Target, the anti-sigma F factor antagonist from Bacillota: MEIELKLVRKNLIVRLKGELDHHTASCFREEVEREFEKEIAQNLVLNLGELTFMDSSGLGVILGRYRRITEKGGKVVVTNMQPQVERLYSLSGLQKIIPHYRREEEALRNL

Starting nanobody (both chains numbered sequentially): EVQLVESGGGVVQPGGSLRLSCVASRITSSLDFVAWYRQTPGNQRDWLATILDGYFTVYADSVKGRFTVSRDNAKNTVYLQMNSLRPEDTALYYCRDLTTPYWGQGTLVTVSS

Here is the predicted structure of the unmutated complex.
Amino acid sequence: MEIELKLVRKNLIVRLKGELDHHTASCFREEVEREFEKEIAQNLVLNLGELTFMDSSGLGVILGRYRRITEKGGKVVVTNMQPQVERLYSLSGLQKIIPHYRREEEALRNL
Amino acid sequence: EVQLVESGGGVVQPGGSLRLSCVASRITSSLDFVAWYRQTPGNQRDWLATILDGYFTVYADSVKGRFTVSRDNAKNTVYLQMNSLRPEDTALYYCRDLTTPYWGQGTLVTVSS
């Protein structure tokens, strides 16, 4: 799994490539936690456009980041999901808690 | 191949409680990714709650605080405990293993005075 990070004002944009599962979830968590510890980022924009696979561990780590960020008044949004990932996300109900958008620009307008 | 069977539905008065069961019809060591839904006639299935990895839980706002999902590994069963039931909770209730495309027949819950 490859992780790209970009800070735009208070928004940490995280772009994932590959798979988010029980093997890769801790790496994602640690990278995001490290950036939020700098106390500049408030919101998380999670771009899943190049994520080809996600399982329950992936959903769990996203939920964990959501809880931590919202406890401090921030927001979490997801963007660019491929159809197979989107189907899993929707069935799990997470879209009703963590909204998703088609593109990062659209997500940023709603933060 | 895992097929889940819902049970425990019935008729209950407003304010009452009911516990639904979601049982794997075949031997499986894992109900790690299960969600509960409900459906009223003419509507799509509404998501209610999800249990991840046997203990991470998330709830729809409409049921948070009233419904609790849990797992009993020994019985290979996921439960939905429903408290403080309201007439608008009347629906056909489903559980689904989110790793499969399968839906069961559901279990009917009727909340009426």

All structures and binding changes described here are a model's predictions, not measurements.

## Candidate 1: T50N

The first replacement was T50N in the nanobody's CDR2, where threonine hydrogen-bonded to the backbone of target S92. The calculation disfavored it, and the starting design remained the reference, the best design so far. No reliable pose emerged, but asparagine may have been unable to reproduce the geometry of threonine's hydroxyl.

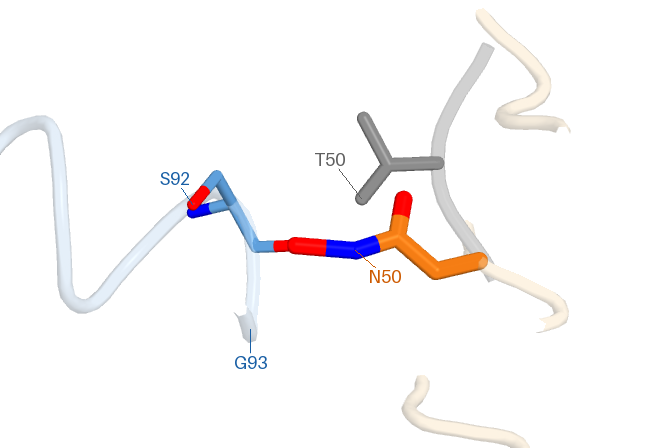
T50N beside target S92 and G93, with the old side chain gray, the new one orange and target residues blue. Throughout, dashed lines are the polar contacts of just the one model drawn; the text counts only contacts that most of the models share.

## Candidate 2: F33V

F33V shrank a CDR1 ring that lay against target S56, L59, L88 and S92. The computed result was essentially unchanged, and the reference stayed. Valine touched only S56. Binder L52 gained target L63, perhaps compensating, while binder T57 lost its backbone hydrogen bond to target R67.

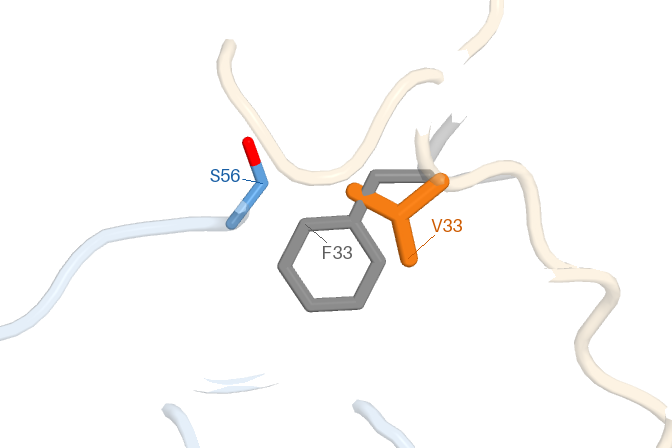
F33V near target S56, with the old binder laid onto the new pose.

## Candidate 3: R96G

Binder R96, in CDR3, only grazed target L91 before the replacement R96G. This candidate underperformed in silico and could not be placed with confidence. So light a contact hardly explains the loss; glycine may have left the base of the loop too flexible.

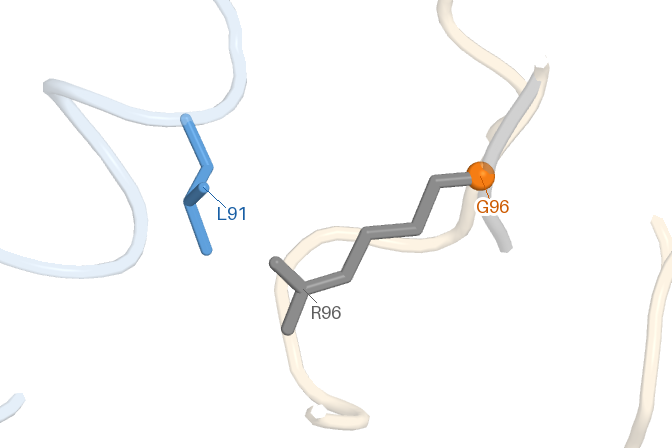
R96G near target L91, overlaid on the reference pose.

## Candidate 4: R96F

R96F exchanged the same arginine, at the edge of target L91, for an aromatic ring. The calculation showed no real preference, so arginine stayed. Phenylalanine packed against L91, while binder F33 lost target L88. Taken with glycine, this suggested that bulk mattered more here than charge.

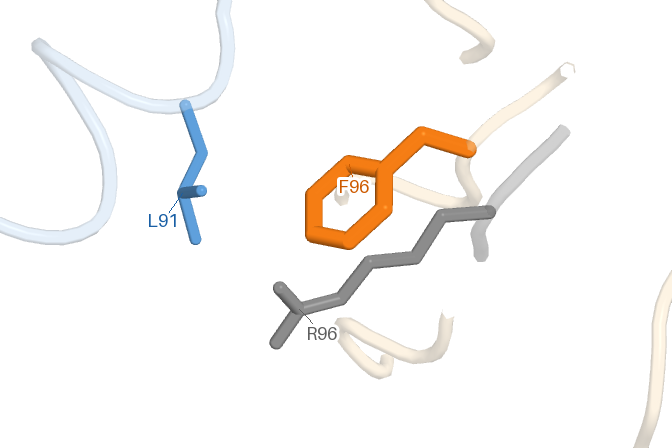
R96F beside target L91.

## Candidate 5: T50K

T50K put a long, positive side chain in place of the threonine bonded to the target's S92 backbone. It was computed to be unfavorable, and the model settled on no dependable pose. Lysine was plausibly too long for a site suited to a short polar group.

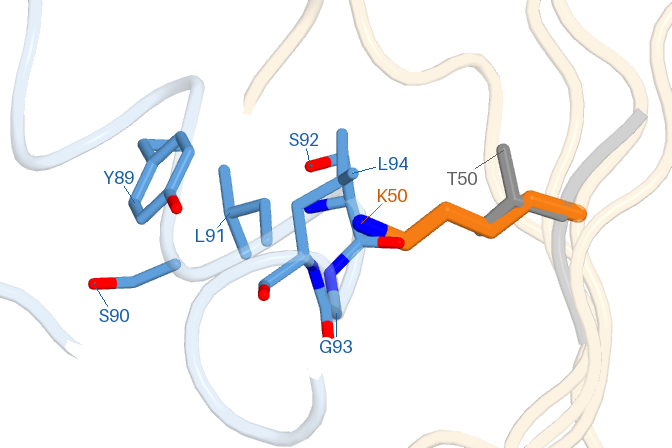
T50K with target Y89 through L94, overlaid on the reference pose.

## Candidate 6: D53F

In CDR2, D53 hydrogen-bonded to target S56, and this candidate carried D53F. The replacement was disfavored by the calculation, and its placement was uncertain. A phenyl ring cannot take over a carboxylate's hydrogen bond, which may account for the decline.

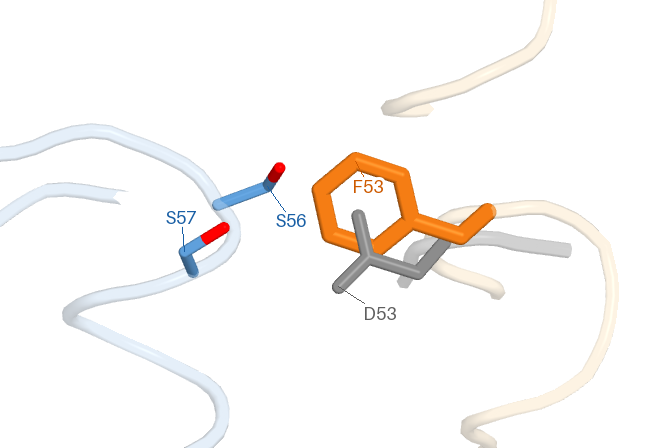
D53F near target S56 and S57, overlaid on the reference pose.

## Candidate 7: L52V

L52V shortened the CDR2 leucine resting on target L59. It underperformed the reference in silico, without a trustworthy pose. Valine keeps the hydrophobic character but has less reach, and may have fallen short of the target helix.

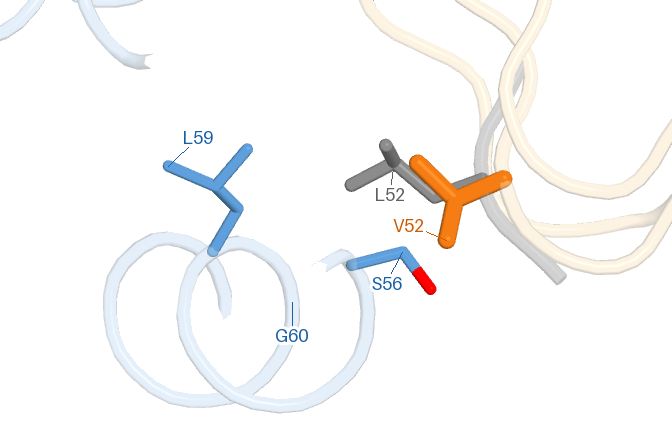
L52V near target S56, L59 and G60, overlaid on the reference pose.

## Candidate 8: V58I

V58I added one carbon to a CDR2 valine that touched target I97. The calculation favored this candidate, which became the reference. Isoleucine kept I97 and also reached target L63 and L94, probably filling more of that hydrophobic patch while preserving valine's branched shape.

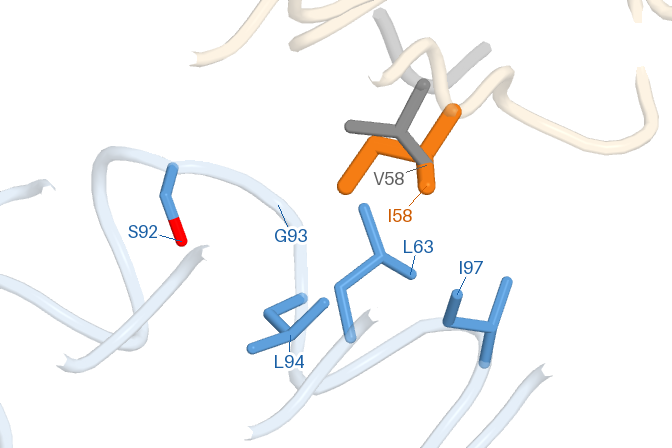
V58I among target L63, S92, G93, L94 and I97.

## Candidate 9: T99D

T99, in CDR3, had no consistent contact with the target before the replacement T99D. The candidate outperformed the reference by a wide margin in silico and took its place. Aspartate packed against target S56 and hydrogen-bonded to both its side chain and its backbone. That serine lies near the start of a helix, where exposed backbone NH groups often welcome a carboxylate, a likely source of the gain.

The pose also shifted. Binder F33 traded target L59, L88 and S92 for G60, binder T50 packed against target S92, and binder L52 met target L63.

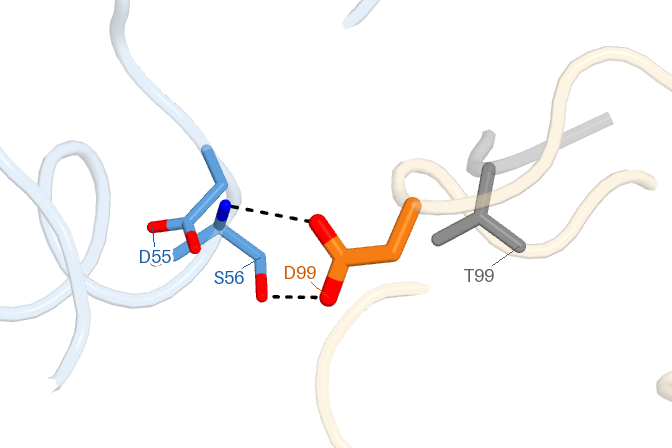
T99D beside target D55 and S56.

## Candidate 10: L52F

L52F enlarged the CDR2 leucine, which now lay against target L63. Computed to be favorable, it was carried forward into the new reference. The ring touched target L63, S92 and L94, and this broader coverage apparently outweighed packing lost elsewhere: binder T50, Y55 and F56 no longer leaned on target S92, R67 and I97, respectively. Together with valine's result, this pointed to a need for reach at this position.

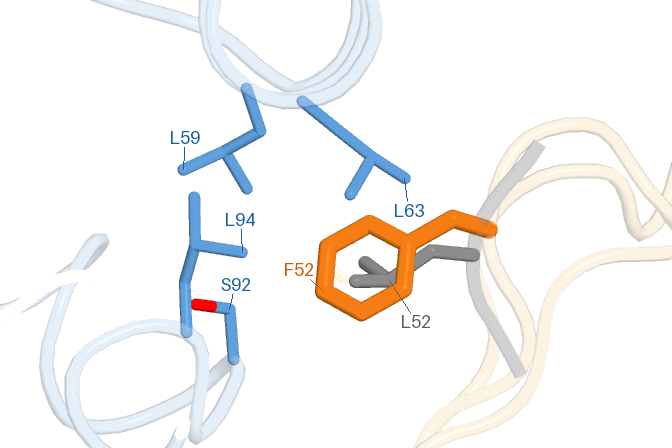
L52F among target L59, L63, S92 and L94.

## Candidate 11: D99H

D99H removed the aspartate that held target S56 by two hydrogen bonds while sitting near the like-charged target D55. The calculation disfavored the change, so aspartate stayed. Histidine still touched and hydrogen-bonded to S56, and binder F56 regained target I97, but the bond to the serine's backbone was gone. That bond seemed to be worth more than relief from charge repulsion.

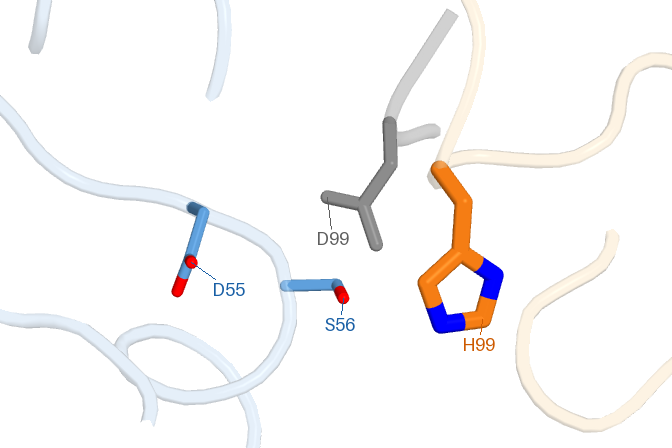
D99H beside target D55 and S56.

## Candidate 12: I58A

In the current reference, binder I58 contacted target G93 and I97, and I58A trimmed it to a methyl group. This was computed to be strongly unfavorable. Alanine retained only I97, and binder Y55 lost a hydrogen bond to target R67. Removing so much nonpolar bulk probably left this patch underfilled.

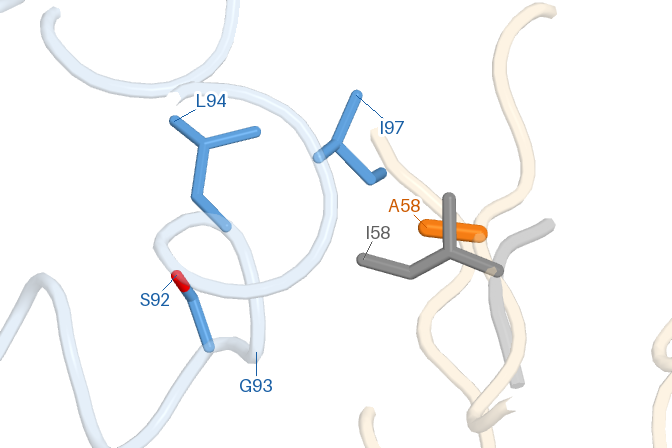
I58A near target S92, G93, L94 and I97.

## Candidate 13: T50Q

T50Q tested glutamine where the binder's threonine still hydrogen-bonded to the backbone of target S92. It underperformed badly in silico and yielded no convincing pose. Asparagine, lysine and glutamine can all donate hydrogen bonds, so their shared decline suggested that threonine's compact shape and hydroxyl position were what counted.

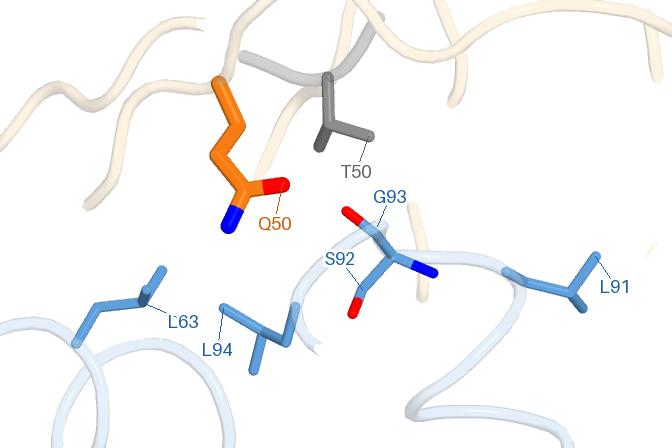
T50Q near target L63 and L91 through L94.

## Candidate 14: I58V

I58V restored the original valine in place of the isoleucine touching target G93 and I97. The two were about level in the calculation, and isoleucine was retained. Valine contacted target K96 and I97. Isoleucine's earlier advantage thus seemed to depend on its surroundings: with D99 and F52 in the binder, either branched residue served, although alanine did not.

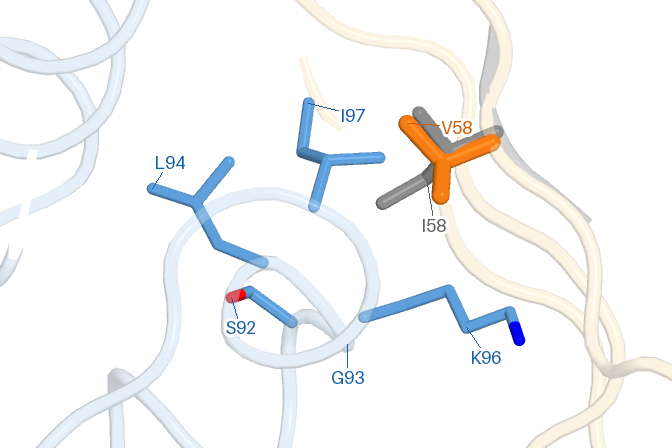
I58V near target S92, G93, L94, K96 and I97.

## Candidate 15: F33N

F33N put a polar amide in place of the CDR1 ring, by now resting on target S56 and G60. The replacement was disfavored by the calculation. Asparagine touched and hydrogen-bonded to S56, and binder F52 gained target L59. However, the G60 contact vanished, as did binder Y55's hydrogen bond to target R67 and binder D61's salt bridge with target K96. Since valine had been tolerated earlier, nonpolar character may have mattered more than size.

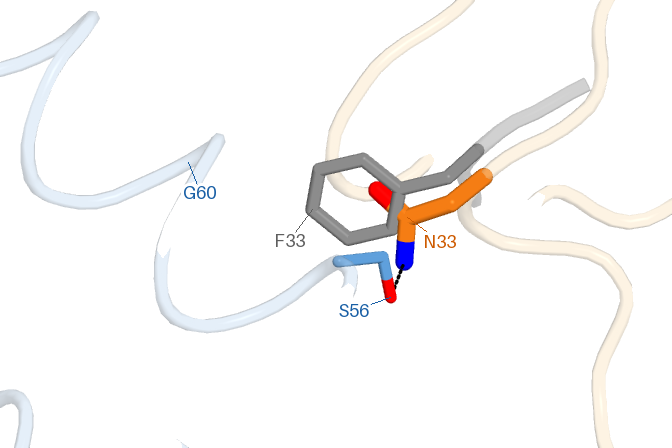
F33N beside target S56 and G60.

## Candidate 16: L98W

L98W introduced tryptophan in CDR3, where leucine sat against target L91 and S92. The calculation heavily disfavored it. The indole kept both contacts and added target S56, L59 and L88, yet binder W47 and F52 both lost their packing against S92. The large ring may have wedged its neighbors away, showing how a residue can touch more of the target while the whole interface fits less well.

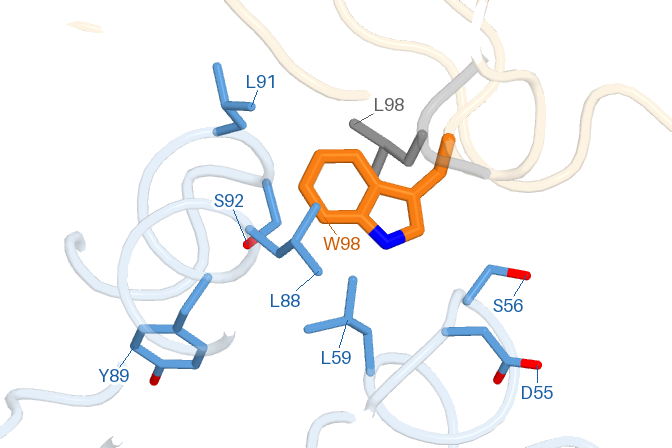
L98W among target D55, S56, L59, L88, Y89, L91 and S92.

## Candidate 17: F52P

F52P placed proline in CDR2 instead of the ring spanning target L63, S92 and L94. In silico, it greatly underperformed the reference. Proline merely brushed L63. Binder F33 gained target L59, and binder Y55 moved against target G60 and L63 but lost its hydrogen bond to R67. Proline probably gave up too much hydrophobic reach and may also have distorted the loop.

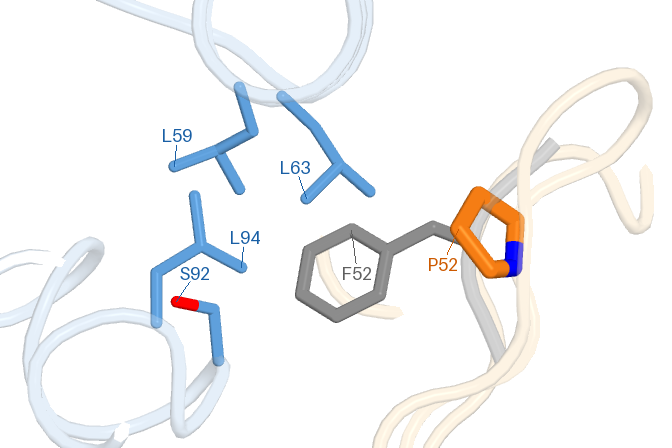
F52P near target L59, L63, S92 and L94.

## What the predictions favor

The best design was candidate 10, combining V58I, T99D and L52F. It far outperformed the starting nanobody in silico, with a confidently predicted interface.

Its sequence: EVQLVESGGGVVQPGGSLRLSCVASRITSSLDFVAWYRQTPGNQRDWLATIFDGYFTIYADSVKGRFTVSRDNAKNTVYLQMNSLRPEDTALYYCRDLDTPYWGQGTLVTVSS

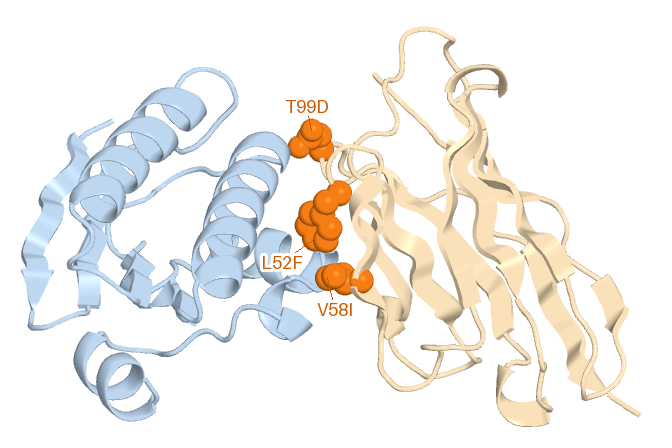
The final complex, with the target pale blue, the binder pale orange and the changed side chains as orange spheres.

The predictions favored a binder that covered the target's hydrophobic surface around L63, L91, L94 and I97 and anchored itself with well-placed hydrogen bonds. For the anchors, they preferred aspartate at binder position 99, gripping target S56, and threonine at 50, meeting the backbone of target S92. For packing, they preferred phenylalanine at 52, isoleucine or valine at 58, leucine at 98, a nonpolar residue at 33 and a sizable side chain at 96.

Binder Y37 and W47 also hydrogen-bonded to the target backbone at L91 and S92, while binder Y55 and D61 paired with target R67 and K96. None of these was varied, so their importance remained untested.

The calculations argued against longer polar side chains at binder position 50, small residues at 52, alanine at 58, glycine at 96, asparagine at 33 and tryptophan at 98. They also disfavored giving up aspartate for phenylalanine at 53 or for histidine at 99. Added bulk appeared useful only where the target had room for it.